Designing a minibinder against a bacterial mRNA interferase

An aromatic phenylalanine in a loop of the target, a bacterial mRNA interferase, was the most distinctive residue of the binding site. The site also took in several strand residues, a leucine-rich helical stretch and scattered charged side chains. The binder was a largely helical minibinder of 63 residues.

Target sequence: MTPTRGTVLLLDLDPTMGHEQRGLRPCIVVSDPEVAADQRFPLIGVVPVTRTAAVGALYPPLEAGSSGLTSRSYALIDHVRSVDKRRIRRSYGRIGNGEMAAIDEGLTLFLCLDGERRSSSGEADERGR

Starting binder sequence: MKFKLSSEEKRELVEEALEIYKKNNAKELAKKKDYDKIYEIIKGYSPELQTIFLFGLWYLKRR

Co-folded model of the target and the binder:
Amino acid sequence: MTPTRGTVLLLDLDPTMGHEQRGLRPCIVVSDPEVAADQRFPLIGVVPVTRTAAVGALYPPLEAGSSGLTSRSYALIDHVRSVDKRRIRRSYGRIGNGEMAAIDEGLTLFLCLDGERRSSSGEADERGR
Amino acid sequence: MKFKLSSEEKRELVEEALEIYKKNNAKELAKKKDYDKIYEIIKGYSPELQTIFLFGLWYLKRR
């Protein structure tokens, strides 16, 4: 299986419970596709999805449709994680390019990778936490 | 594995990931598609650092 960025996967995120209902979550692939495709690389980077409405740049909305999502959902960028590819149970379609771009922007901010975008007086902006 | 780190803690992890990236020449390894070597570099690190490194690799590679 060769998931691309933006692919919706069904992952087993809580194997200690033993119940599919609790462990099975839709997640969005955010790894480099060549890393995801390499069979000797066991990890894949994902952002879990919830149907619980949330507001903010860390929770961009995802529409139901050809991606395989069955209802309007929200990416949980602050739950981004790397998981073993053996947790993958199913692969569906892809979210839209605009939805993927919103996730990429949120990840850049959340993971503090936006140093190139800092303006003048970056000290004031950097002291937020 | 939830990222409940402060902004300062995340910046510290990003700096650590960048040092790992530079020290191991990971950009060139990615260009050569030596992803097994990239995994060997990061496999012993925390899940948070692994995640930051892997997204950062994609972010830097598309530059």

All structures and binding effects described here were computed, and none is an experimental finding. Each variant was built on the current lead, meaning the best design up to that point, and compared with it.

The first variant combined K to R at position 10 with L to V at position 54 and was predicted to stabilize the complex. R10, in the binder's first helix, kept the hydrogen bond to the backbone of target F110 but lost contact with C112. V54, in the fourth helix, stayed against the target's loop phenylalanine, F41, and gave up L43, which binder Q50 now reached. Neither substitution could be credited alone, and both were carried forward.

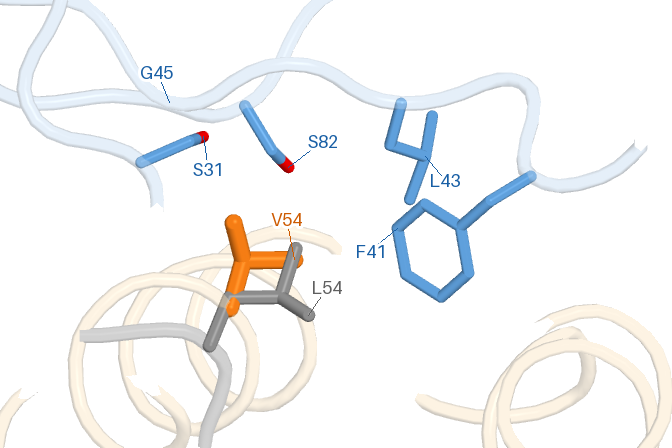
L to V at position 54 near target F41, L43 and S82, with the old side chain gray, the new one orange and target residues blue. Throughout, dashed lines are the polar contacts of just the one model drawn; only those that persist from model to model count as bonds in the text.

R to M at position 11, together with K to H at position 61, left predicted stability about the same. Methionine lay against target C112 as arginine had. Histidine lost the lysine's salt bridges to target D32 and E34, suggesting that these charge pairs contributed little. The lead was unchanged.

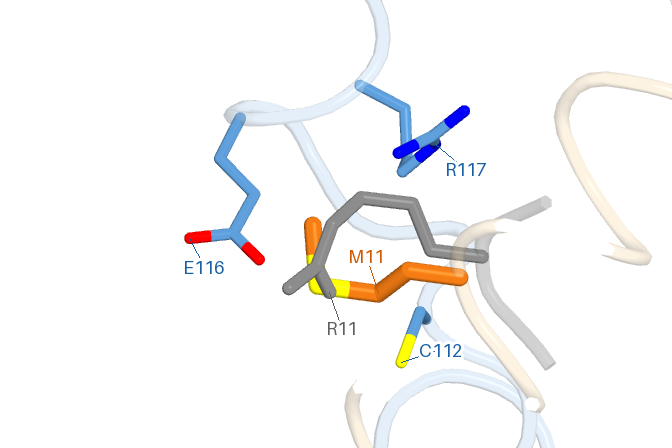
R to M at position 11, with target C112, E116 and R117.

L to R at position 18 made no appreciable difference to the prediction and was not retained. The leucine, in the first helix, had only grazed target E116, whereas arginine formed a salt bridge with it. The attraction may have been offset by the cost of removing water from the two charges.

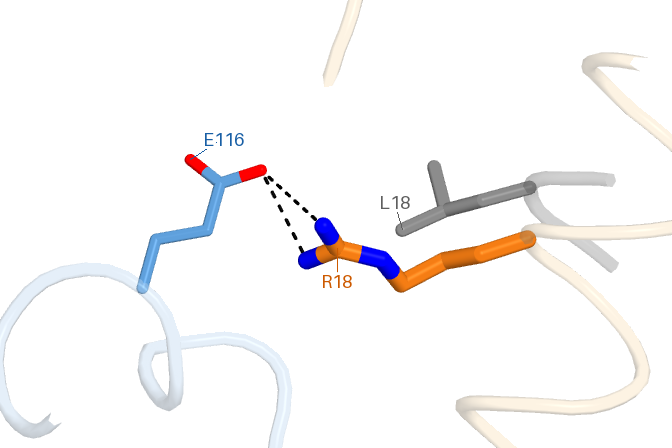
L to R at position 18, with target E116.

A variant with Y to M at position 39 and V to Y at position 54 was predicted to destabilize the complex severely. In the lead, Y39 of the third helix covered target F41, P42 and L43, with V54 also against F41. The variant could not be placed reliably on the target, so its contacts were unknown. Loss of the ring at 39 and crowding at 54 were both plausible causes, and the pair was dropped.

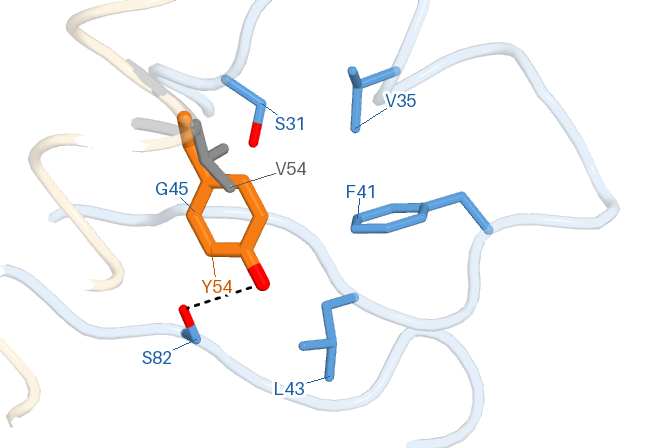
V to Y at position 54, with target residues including F41, L43 and G45.

Pairing I to E at position 38 with Y to F at position 39 was predicted to destabilize the complex. F39 preserved the tyrosine's contacts with target F41, P42 and L43, but E38 largely lost the isoleucine's contact with F41. A carboxylate is a poor partner for an aromatic face, making E38 the likelier cause, although the missing hydroxyl at 39 could not be excluded. Neither was kept.

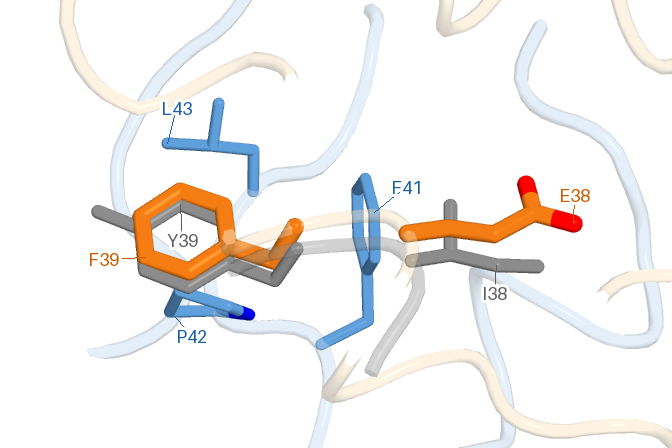
Y to F at position 39 and I to E at position 38, with target F41, P42 and L43.

V to A at position 14 was predicted to stabilize the complex and gave a new lead. The valine, in the first helix, had touched target L113, while alanine met C112 instead. Binder I52 gained contact with target L111, and binder Y59 with T108. The smaller side chain probably let the binder settle more closely against this part of the target.

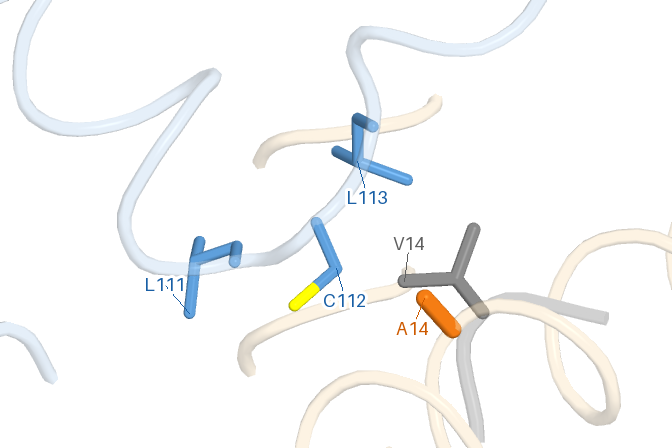
V to A at position 14, with target L111, C112 and L113.

With D to E at position 34 and V to L at position 54, predicted stability was essentially unchanged. Either acid in this binder loop only brushed target R40. The restored leucine reached target L43 and I44 as well as F41, without evident benefit. Position 54 thus appeared to accept either aliphatic residue, and the lead kept D34 and V54.

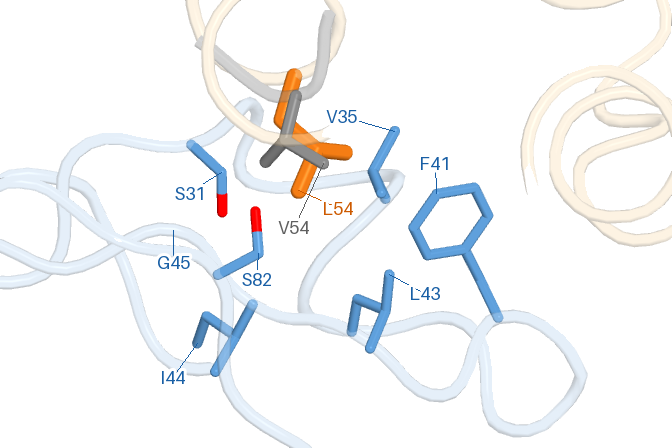
V to L at position 54, with target residues including F41, L43 and I44.

S to E at position 7 and F to I at position 55 were together predicted to stabilize the complex, and both entered the lead. Position 7 remained at the margin of target C112. F55, in the fourth helix, had contacted target V30, L107, L111 and L113; isoleucine kept L111 and met G45 and V80. Binder Y59 exchanged a hydrogen bond to the backbone of target L113 for one to D104. A better fit of the branched side chain was a reasonable explanation, though its effect was not isolated.

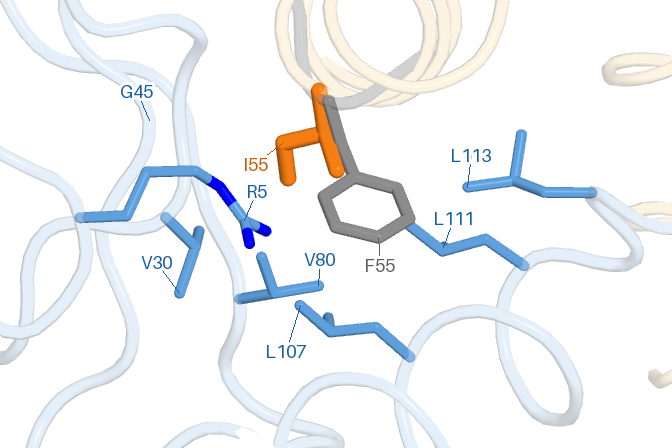
F to I at position 55, with target residues including G45, V80, L107 and L111.

Substituting Q to I at position 50 was predicted to stabilize the complex. The glutamine had rested against target L43, yet isoleucine made only glancing contact with L43 and S82. Binder I42 regained contact with target F41, and binder T51 lost its hydrogen bond to the S82 side chain. These contacts did not clearly explain the gain. I50 was carried forward.

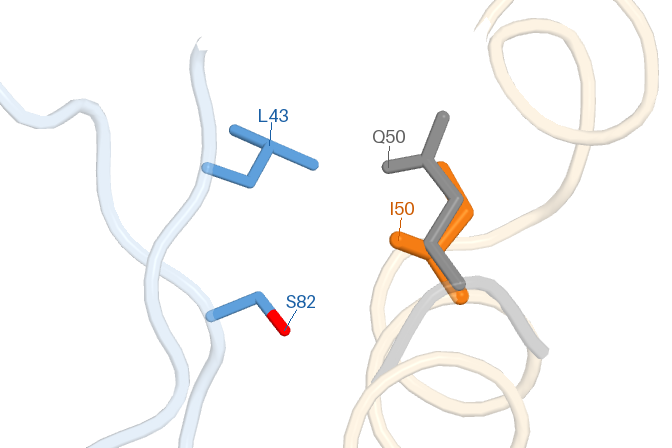
Q to I at position 50, with target L43 and S82.

For R to M at position 11 with V to G at position 54, the prediction was a strongly destabilized complex. Glycine lost the contact with target F41, M11 drew away from C112, and the binder moved on the target, separating its F3 from F110 and L111. Because M11 had been tolerated in an earlier pairing, glycine was the more probable cause: it removes a nonpolar side chain and tends to weaken helices. The variant was set aside.

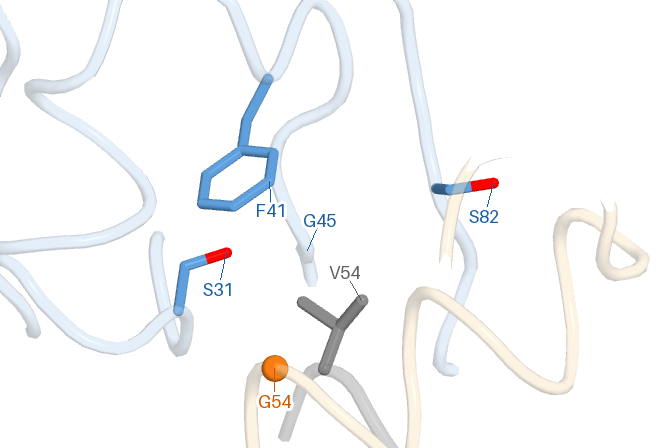
V to G at position 54, with target S31, F41, G45 and S82.

K to N at position 33, combined with I to T at position 55, was predicted to destabilize the complex markedly and was not adopted. The loop residue N33 kept a backbone hydrogen bond to target R40 but lost the salt bridge to target E34. I55 had by then nestled among target V30, S31, G45, V80 and L111, whereas threonine touched only L107 and L111. A smaller, polar residue probably suited this largely nonpolar pocket poorly, though the lost charge may also have mattered.

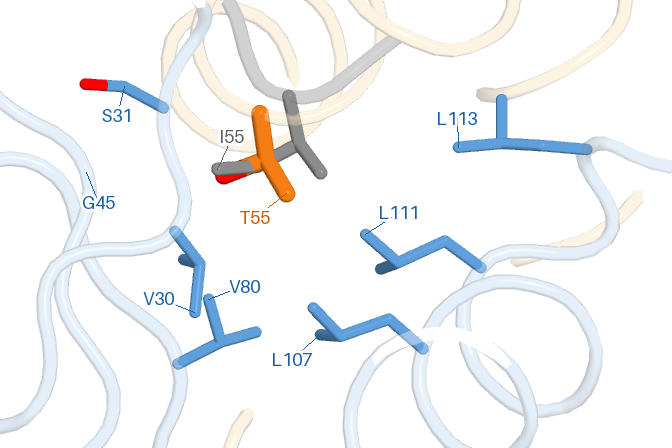
I to T at position 55, with target residues including V30, G45, V80 and L111.

The variant carrying F to K at position 3 and I to Y at position 42 had a large destabilizing effect on the modelled complex. F3, in the binder's N-terminal loop, had made a backbone hydrogen bond with target D78 and laid its ring against V80, F110 and L111. Lysine maintained none of this. In the third helix, Y42 lost the isoleucine's contact with target F41, and binder I38 also left that ring. Both nonpolar patches were disturbed, so the loss could not be apportioned. The lead stood.

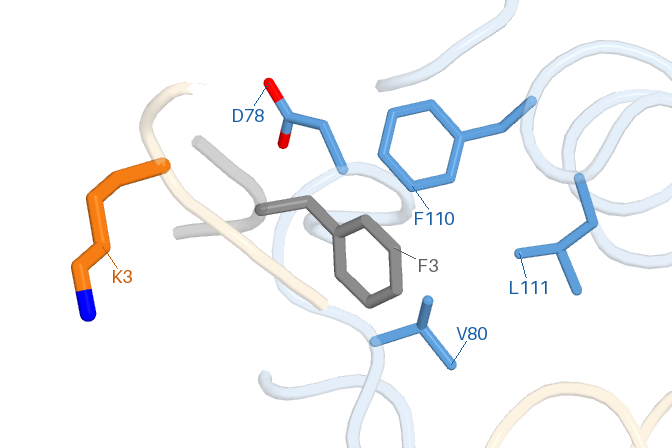
F to K at position 3, with target D78, V80, F110 and L111.

A to L at position 30 plus D to A at position 36 was predicted to stabilize the complex, and this variant became the lead. In the second helix, position 30 traded a faint contact with target E34 for one with V35, which binder L57 now also touched. A36, in the third helix, stayed against target R40 without the former salt bridge, and binder M1 gained a backbone hydrogen bond to target R81. Better nonpolar cover around V35 may have helped.

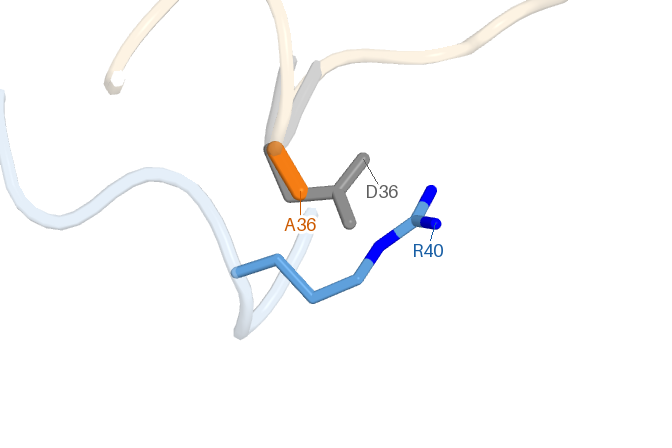
D to A at position 36, with target R40.

Introducing R to Y at position 10 and T to Y at position 51 was predicted to destabilize the complex greatly. Y10 touched target F110 and L111 but lost the hydrogen bond to the F110 backbone. Y51, in the fourth helix, remained near target R81 and S82 but left V80, and binder M1 and K2 lost their bonds to R81 and D78. The missing hydrogen bond, the bulk of a ring beside the target strand, or both may have been responsible. Neither substitution was retained.

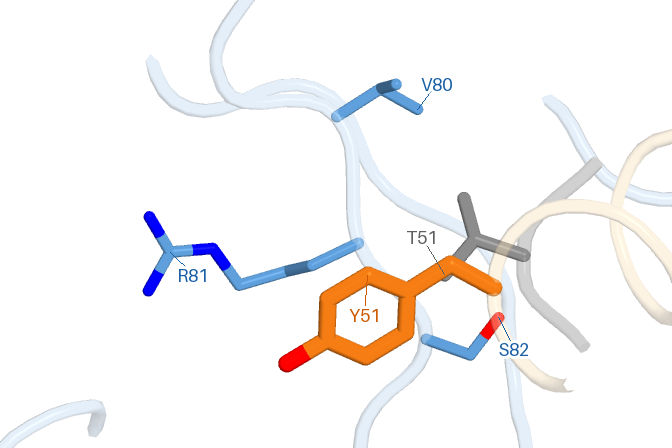
T to Y at position 51, with target V80, R81 and S82.

G to S at position 56 with K to R at position 61 was about neutral for predicted stability. Serine made fuller contact with target L113, and arginine added a salt bridge to target E34 alongside that to D32. As with the earlier histidine, charge pairing at 61 seemed to matter little, and the lead was kept.

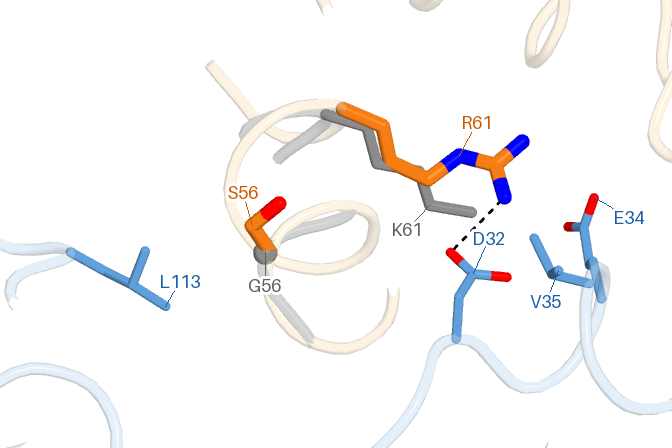
K to R at position 61 and G to S at position 56, with target D32, E34, V35 and L113.

Near the binder's C-terminus, L to K at position 60 and R to D at position 62 neither stabilized nor destabilized the predicted complex appreciably. K60 formed a new salt bridge to target E116, while position 62 stayed clear of the target. As at position 18, pairing with E116 brought no evident advantage, and the substitutions were not kept.

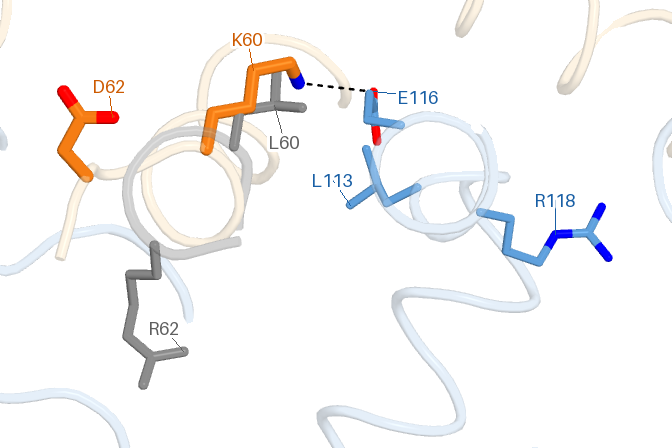
L to K at position 60 and R to D at position 62, with target L113, E116 and R118.

The reversion A to D at position 36 left predicted stability much as it was. Aspartate restored the salt bridge to target R40, which therefore appeared dispensable. This also pointed to L30 as the main source of the earlier gain from that pair. The lead retained A36.

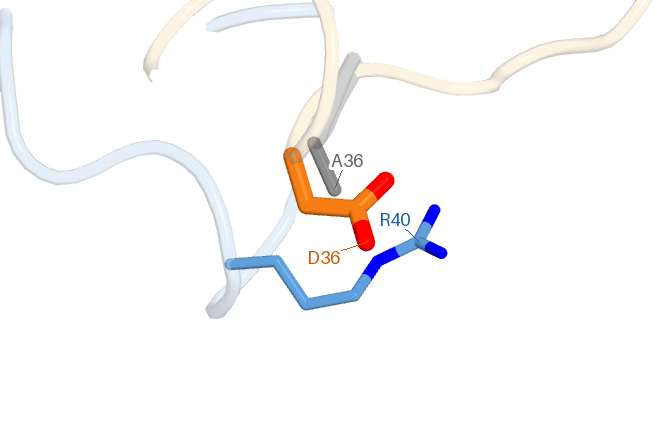
A to D at position 36, with target R40.

The best design overall carried E7, R10, A14, L30, A36, I50, V54 and I55. It was predicted to form a far more stable complex than the starting design, and its interface was modelled with confidence.

Final binder sequence: MKFKLSEEERRELAEEALEIYKKNNAKELLKKKDYAKIYEIIKGYSPELITIFVIGLWYLKRR

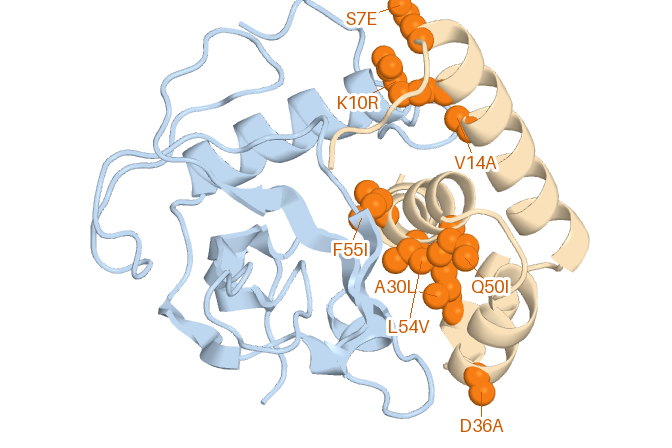
The final complex, with the target pale blue, the binder pale orange and the side chains that differ from the start as orange spheres.

Overall, the predictions favored well-fitted nonpolar side chains on two target surfaces. Around target F41, they favored binder I38 and I42, an aromatic ring at 39, and valine or leucine at 54. Around target V80, F110 and L111, they favored phenylalanine at binder position 3 and isoleucine at 55. Binder R10 and the compact T51 supplied hydrogen bonds to the backbone of target F110 and S82, and W58 and Y59 extended the interface toward target D32 and D104. Alanine was preferred at binder position 14 and isoleucine at 50, probably along with leucine at 30.

The predictions disfavored variants that put charged or polar residues at binder positions 3, 38 or 55, methionine at 39, glycine at 54, or tyrosine at 10, 42, 51 or 54, although each of these was tested only alongside another substitution. Additional salt bridges to target E34, R40 or E116 offered no predicted benefit.